Client: An arginine flanked by two prolines stands out in a loop of my target, a Nicotiana peptidase C1A papain C-terminal domain-containing protein. How does my 73-residue minibinder meet that site?

Target: MTTVGDQYVLRFPKIGISDWEYLEEYEVTDALDLEPVTTSIDVYPSLLTHHRMAVWYPRPVELPILVPGSDKIQRHALLLTGYGVDTFVIPFYIGKGAWTVDSWMNGYIRVCRDFVKFAAKIRGQVFWRV

Starting binder: MELDLNKFLDKNGNFLKKGGKSLAKDARRALIWSRELAEEVKNGKISEKEAKERQKAIDKLEKKIAKKLKELQ

Predicted complex (target, then binder):
């Protein structure tokens, strides 16, 4: 597991990450054994209300939420922190969103791995000024 | 239909062989969809009409899975 430097305390934070390393699908779990990785996922209505430990995937006829006034799909950053396999052999990632701790299950969600289209290691420095 | 995802996944959920990836993905969707429909029916959060429509989608996917399984054998 890679830790992000010393603890940083911010009064008016601007957190930056200066670089990313994209991973092939088969590399993600090995990377997660060492450090969190980042992704961005398409937002669906059921995702926003998923307050359970069950593995999430969009419903059969469910449509993604679009950016207002656009045909572009709305996305949300997700920090992948772990992985597992559901007892019914459903591989998942554990992700933490930017939302409050009241979202999902204390800010964490289990997402079916088939839904995650890419993952990237955080590279460069996590930096800011106090 | 009986699905044995162990043919396609290792202990960490990674795919073991080619040709089974599409089948494994369909099977995982079918399992997730079936569980979510059952939960929503149990909690009274879905109309009978919507439940039937979602069951139709699940049934169609299961037929697709059965076809793909035969093609792999």
């Amino acid at each position: 597991m890679t830790t992000v430097g010393d603890q940083y305390v911010l009064r008016f934070p601007k957190i930056g990450i200066s670089d990313w390393e994209y991973l092939e699908e088969y590399e993600v779990t090995d990377a997660l054994d060492l450090e969190p990785v980042t992704t961005s996922i398409d937002v669906y209505p059921s995702l926003l209300t998923h307050h359970r430990m069950a593995v999430w995937y969009p419903r059969p006829v469910e449509l993604p939420i679009l950016v207002p006034g656009s045909d572009k799909i709305q996305r949300h950053a997700l920090l992948l922190t772990g992985y597992g396999v559901d007892t019914f052999v459903i591989p998942f990632y554990i992700g933490k969103g930017a939302w409050t701790v009241d979202s999902w299950m204390n800010g964490y969600i289990r997402v079916c791995r088939d839904f995650v289209k890419f993952a990237a290691k955080i590279r460069g420095q996590v930096f800011w000024r106090v | 239909m009986e699905l044995d995802l162990n043919k396609f996944l290792d202990k960490n959920g990674n795919f073991l062989k080619k040709g089974g990836k599409s089948l494994a993905k369909d099977a995982r969707r079918a399992l997730i969809w079936s569980r979510e429909l059952a939960e929503e029916v149990k909690n009274g959060k879905i109309s009978e009409k919507e439940a039937k429509e979602r069951q139709k989608a699940i049934d169609k996917l299961e037929k697709k899975i059965a076809k793909k399984l035969k093609e792999l054998q």

Consultant: Every structure and binding outcome here is a computer prediction, with nothing measured. That arginine is target R59, which pairs with E36 and E40 on the binder's second helix. Along the same helix, R28, L31 and I32 gather around target I90. I'll mark target residues as such; the others are the binder's. Each variant is compared with its parent, the best design so far, and only favored variants pass on their substitutions.

Client: What happens with R28F/E39I?

Consultant: The calculation strongly disfavors it. In the parent, R28 lies against target I90 and P91 and forms a salt bridge with target D114, while E39 grazes target R52. The variant has no reliable placement. Phenylalanine cannot supply that bridge, which may contribute.

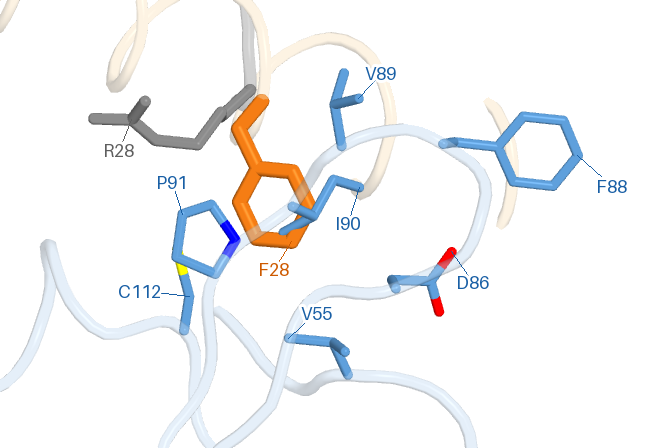
R28F near target I90 and P91, with the old side chain gray, the new one orange and target residues blue. Dashes in these pictures mark polar contacts in a single prediction; the discussion ignores those that don't recur across predictions.

Client: And L5Y/E39R/E40Q?

Consultant: This is also heavily disfavored, with no dependable pose. L5 only brushes target V89 in the parent, while E40 pairs with target R59. Removing two acids and adding a positive charge near target arginines is plausibly a poor match.

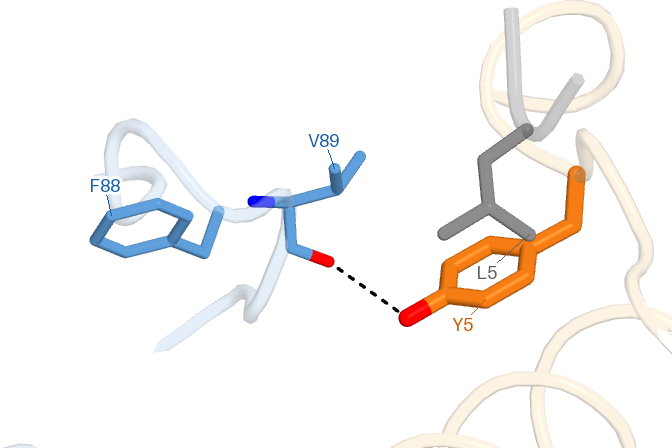
L5Y beside target F88 and V89.

Client: What about E2N/N6Q/A27V?

Consultant: The calculation favors it, so it becomes the parent. On the first helix, N6 hardly reaches target V89, whereas the longer Q6 rests against target F88. E39 also gains packing against target R52. Positions 2 and 27 make no lasting contact before or after. Glutamine's reach may help, but its effect isn't isolated.

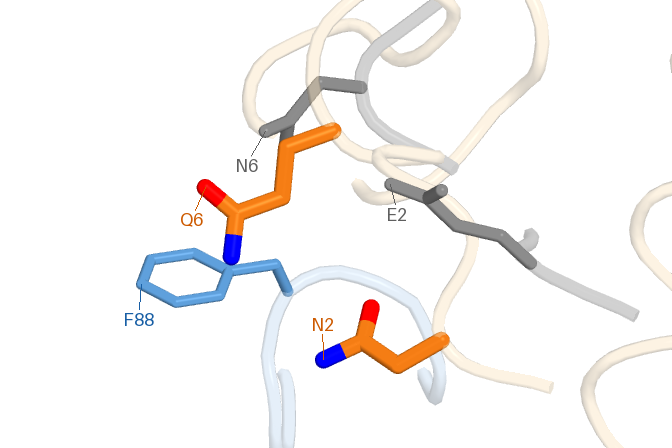
N6Q and E2N, with target F88.

Client: How does L31A/E39R fare?

Consultant: It is strongly disfavored, and its position on the target is uncertain. The parent's L31 covers target I90, and its E39 now forms a salt bridge with target R52. Alanine offers less hydrophobic surface, and arginine would put like charges together; either could hurt.

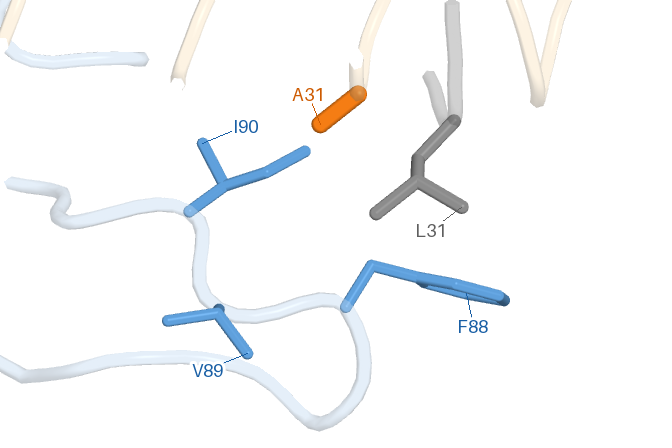
L31A near target F88, V89 and I90.

Client: What does L9A/R35M do?

Consultant: The calculation disfavors it by a wide margin, leaving no trustworthy pose. L9, in a binder loop, normally touches target V89, while R35 pairs with target D86 and hydrogen-bonds to target T87. The variant probably sacrifices both nonpolar and polar contacts.

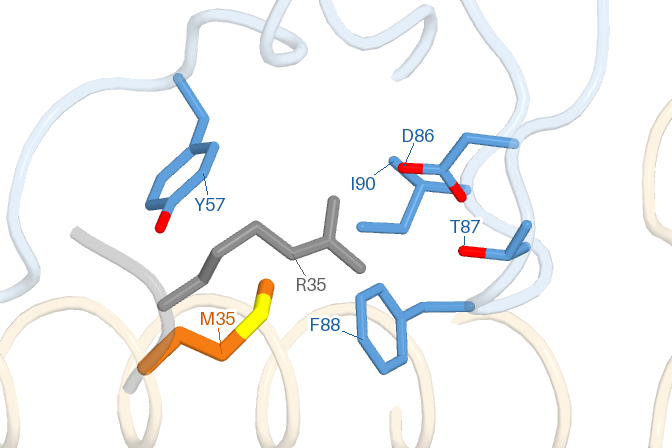
R35M near target D86, T87 and F88.

Client: And L31M/R35I?

Consultant: It too is sharply disfavored, without a credible placement. Isoleucine cannot replace the bonds from R35 to target D86 and T87, and flexible methionine may fit target I90 less well than leucine. Their effects can't be separated.

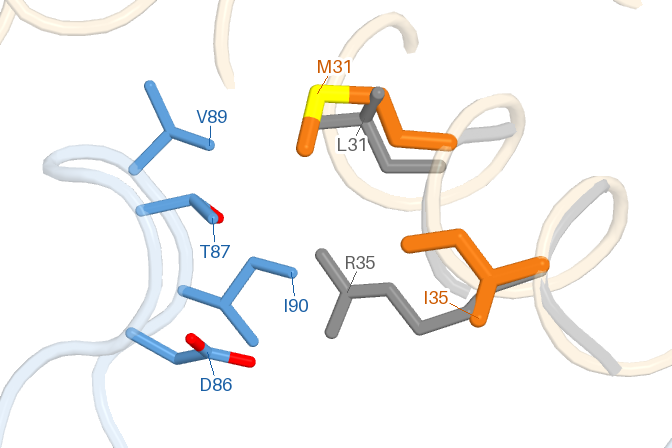
R35I and L31M, with target D86, T87 and I90.

Client: What comes of L9F/E36R?

Consultant: It is disfavored. F9 keeps leucine's contact with target V89. E36, however, bridges target R52 and R59, and R36 puts a positive charge beside both. Repulsion likely outweighs its new hydrogen bond to the backbone of target Y57.

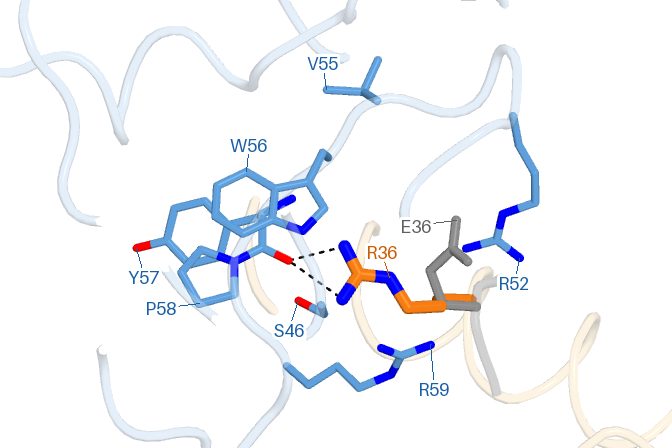
E36R among target R52, Y57 and R59.

Client: How about A24G/E39F?

Consultant: This variant is favored, and both substitutions carry forward. F39 gives up the salt bridge to target R52 but still lies against it, and aromatic rings can pack well on arginine. Position 24 has no steady contact either way. Elsewhere, W33 trades target R59 for target Y57, and R35 trades its hydrogen bond to target T87 for packing on target F88, so the gain may have several sources.

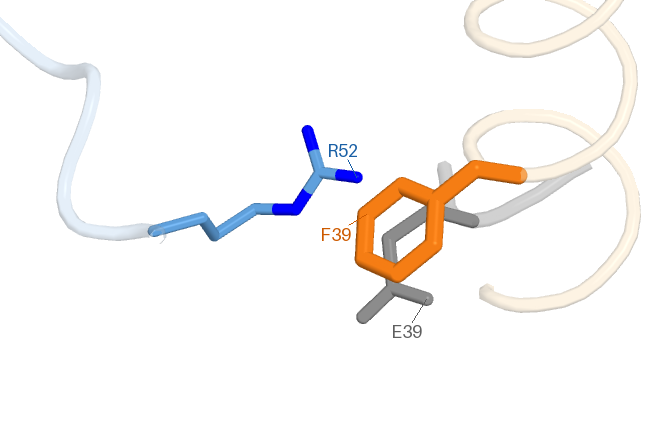
E39F beside target R52.

Client: What happens with W33L/R35W?

Consultant: The calculation strongly disfavors it and cannot place it reliably. The parent's W33 touches target Y57 and P60 and hydrogen-bonds to the backbone of target P58. Leucine's side chain has no donor, and tryptophan at 35 lacks the charge to pair with target D86. Both losses may matter.

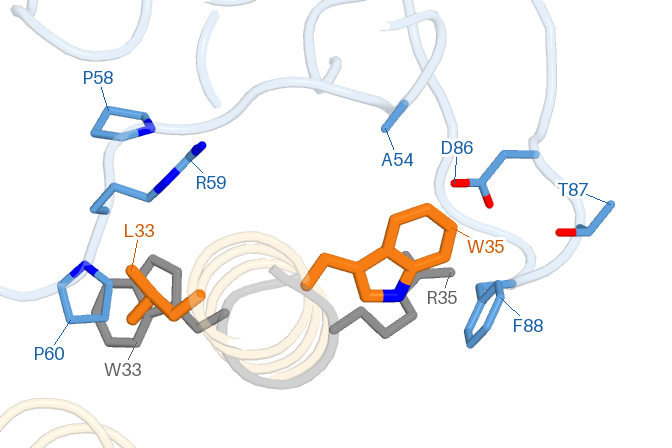
R35W and W33L, with target P58, P60, D86 and F88.

Client: And K21Y/E40Q?

Consultant: It is heavily disfavored, with no convincing pose. The substitutions remove the charges that link K21 to target E25 and E40 to target R59, though those contacts alone may not explain so large a drop.

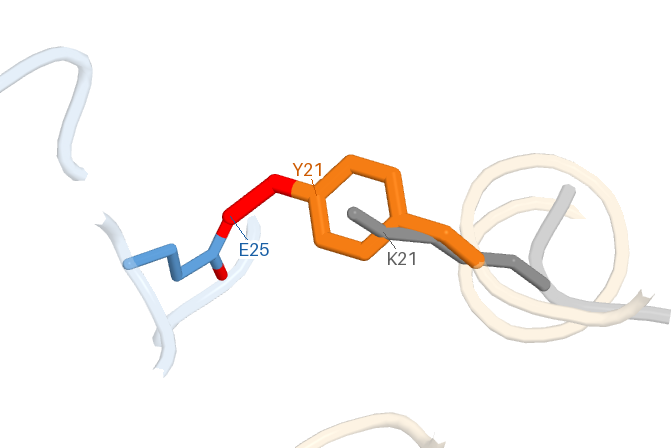
K21Y beside target E25.

Client: What about K11A/R28H/R29Q?

Consultant: The calculation disfavors it greatly, and the arrangement is unresolved. In the parent, K11 only skims target V85 and V89, and R29 rests on target Y57. Histidine is shorter than R28 and mostly neutral, so losing the bridge to target D114 is one plausible cause.

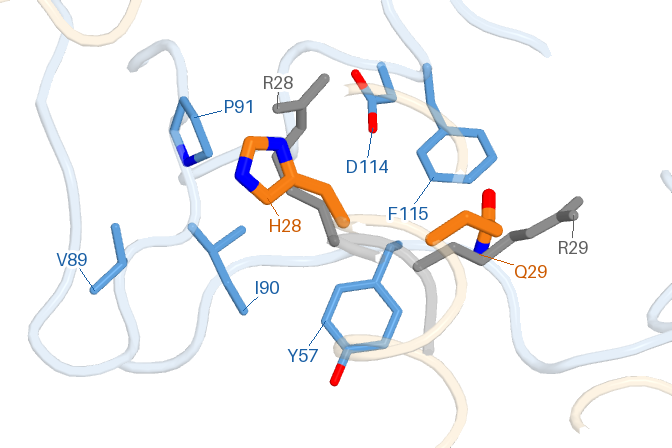
R28H and R29Q near target Y57, I90 and D114.

Client: How does K17L/S22E fare?

Consultant: It is favored and becomes the parent. Neither loop position 17 nor helix position 22 steadily touches the target, before or after. W33 shifts from target Y57 back to target R59, but the contacts don't really explain the gain.

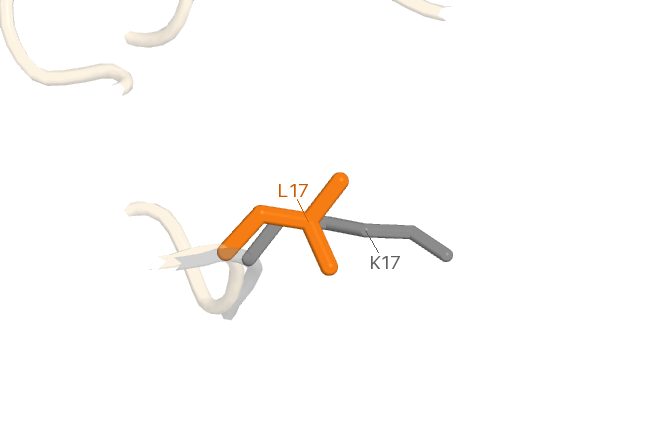
K17L, with no target residue close enough to draw.

Client: What does D10I/K21R/R54D do?

Consultant: The calculation disfavors it. I10 improves on a glancing contact with target V89, R21 keeps the bridge to target E25, and D54, on the third helix, turns a like-charge encounter with target R59 into a salt bridge. However, R28 loses its packing on target I90 and P91, and R35 moves from target F88 to target T87, which may outweigh those local gains.

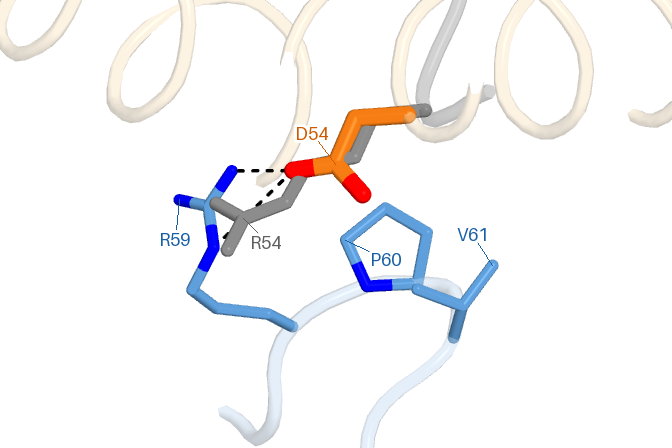
R54D near target R59, P60 and V61.

Client: And R28N/I32R?

Consultant: That pair is strongly disfavored, with no dependable placement. I32 nestles among target Y57, I90 and C112, a largely nonpolar patch that probably resists a charged side chain. Asparagine at 28 also lacks arginine's reach and charge for target D114.

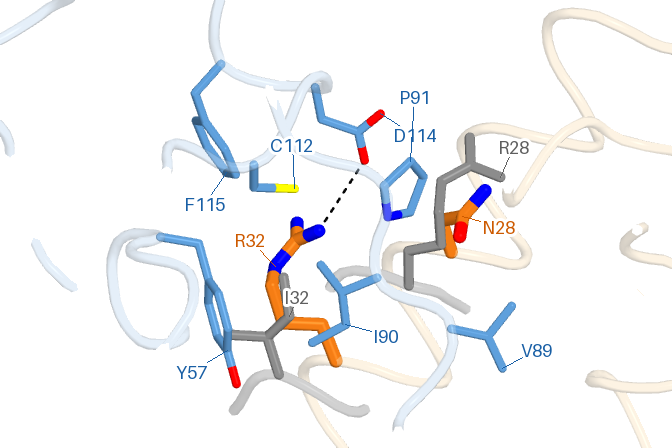
I32R and R28N among target Y57, I90, C112 and D114.

Client: What comes of R28K/E36V?

Consultant: It is sharply disfavored, and its pose is uncertain. Lysine keeps the charge facing target D114 but may not reproduce arginine's packing. Valine cannot bridge target R52 and R59, so lysine can't take the blame alone.

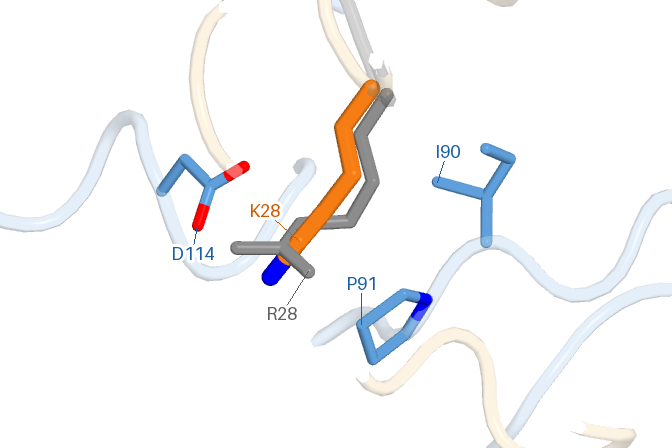
R28K beside target I90, P91 and D114.

Client: How about F39Q/E40M?

Consultant: The calculation disfavors it. Q39 loses the ring's contact with target R52, and M40 touches target R59 without the former salt bridge. E36 also loses its bridge to target R52, suggesting that reduced contact with that arginine is costly.

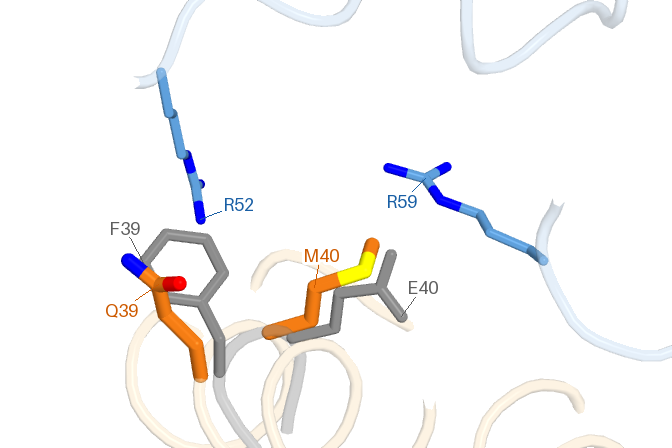
E40M and F39Q, with target R52 and R59.

Client: What happens with M1L/R29K?

Consultant: It is disfavored. Position 1 stays off the interface, and K29 lies on target Y57 as arginine does. R35 loses target F88, while R28 gains target V89 and A57 gains target P60. These mixed shifts offer no clear explanation.

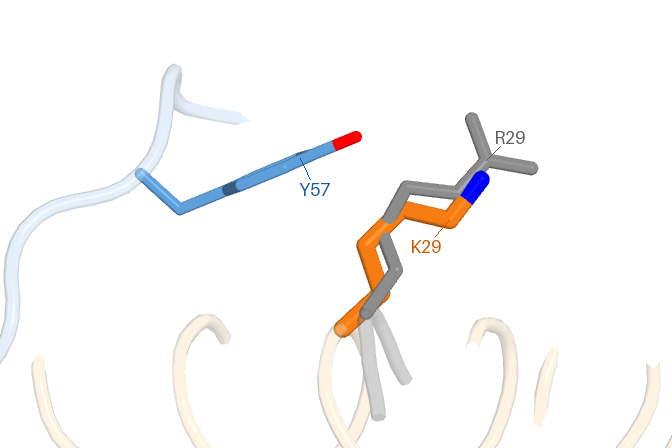
R29K beside target Y57.

Client: And R28M/W33F?

Consultant: The calculation heavily disfavors it and finds no reliable pose. Both side chains can pack, but methionine cannot form the salt bridge with target D114, nor phenylalanine the hydrogen bond to target P58. Hydrophobic bulk alone seems insufficient at one or both positions.

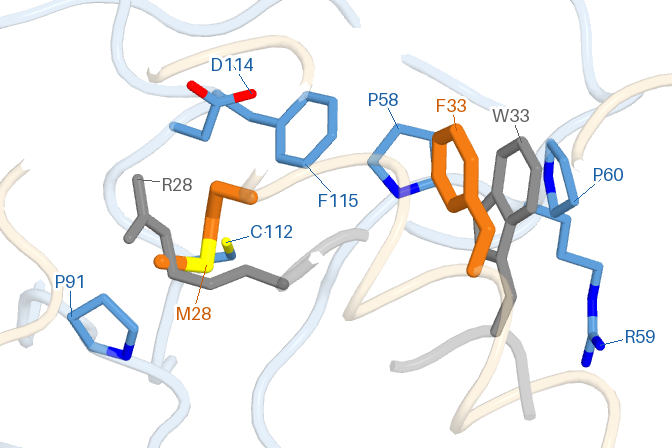
W33F and R28M near target P58, P60, P91 and D114.

Client: What about K21D/E40W?

Consultant: It comes out about level, so the parent stays. D21 loses the bridge to target E25, and W40 exchanges the bridge to target R59 for a faint touch on target R52. Those bridges therefore look dispensable here, which leaves the K21Y/E40Q result unexplained.

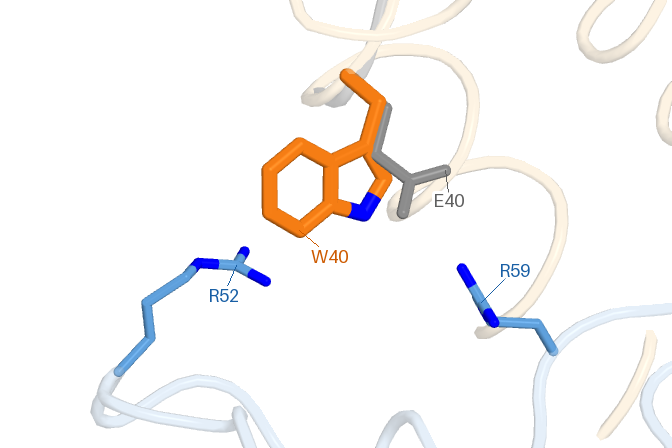
E40W near target R52 and R59.

Client: Which design is best overall?

Consultant: The one carrying E2N/N6Q/K17L/S22E/A24G/A27V/E39F. The calculation strongly favors it over the start, and its interface is confidently predicted.

Final binder: MNLDLQKFLDKNGNFLLKGGKELGKDVRRALIWSRELAFEVKNGKISEKEAKERQKAIDKLEKKIAKKLKELQ

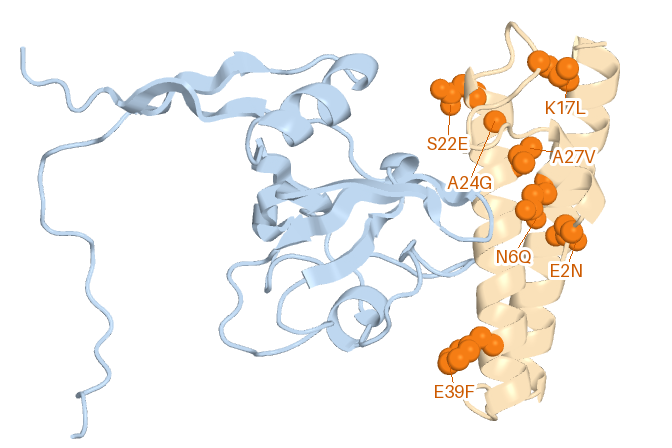
The final complex, with the target pale blue, the binder pale orange and side chains that differ from the start as orange spheres.

Client: So what does this target want from a binder?

Consultant: The predictions favor a helix combining nonpolar packing with matched charges, although no substitution is tested alone. Hydrophobic L31 and I32 cover target I90, flanked by R28 and R35, which pair with target D114 and D86. W33 supplies a ring and a hydrogen bond to the target's proline-rich loop, and acidic E36 meets target R52 and R59. Favored variants add glutamine at 6 against target F88 and an aromatic ring at 39 against target R52. The charges at 21 and 40 appear more negotiable, depending on their replacements.

The predictions argue against arginine at 32, 36 or 39, shrinking L31, and replacing R28, W33 or R35. They also caution against gaining a new salt bridge at the expense of packing around target I90.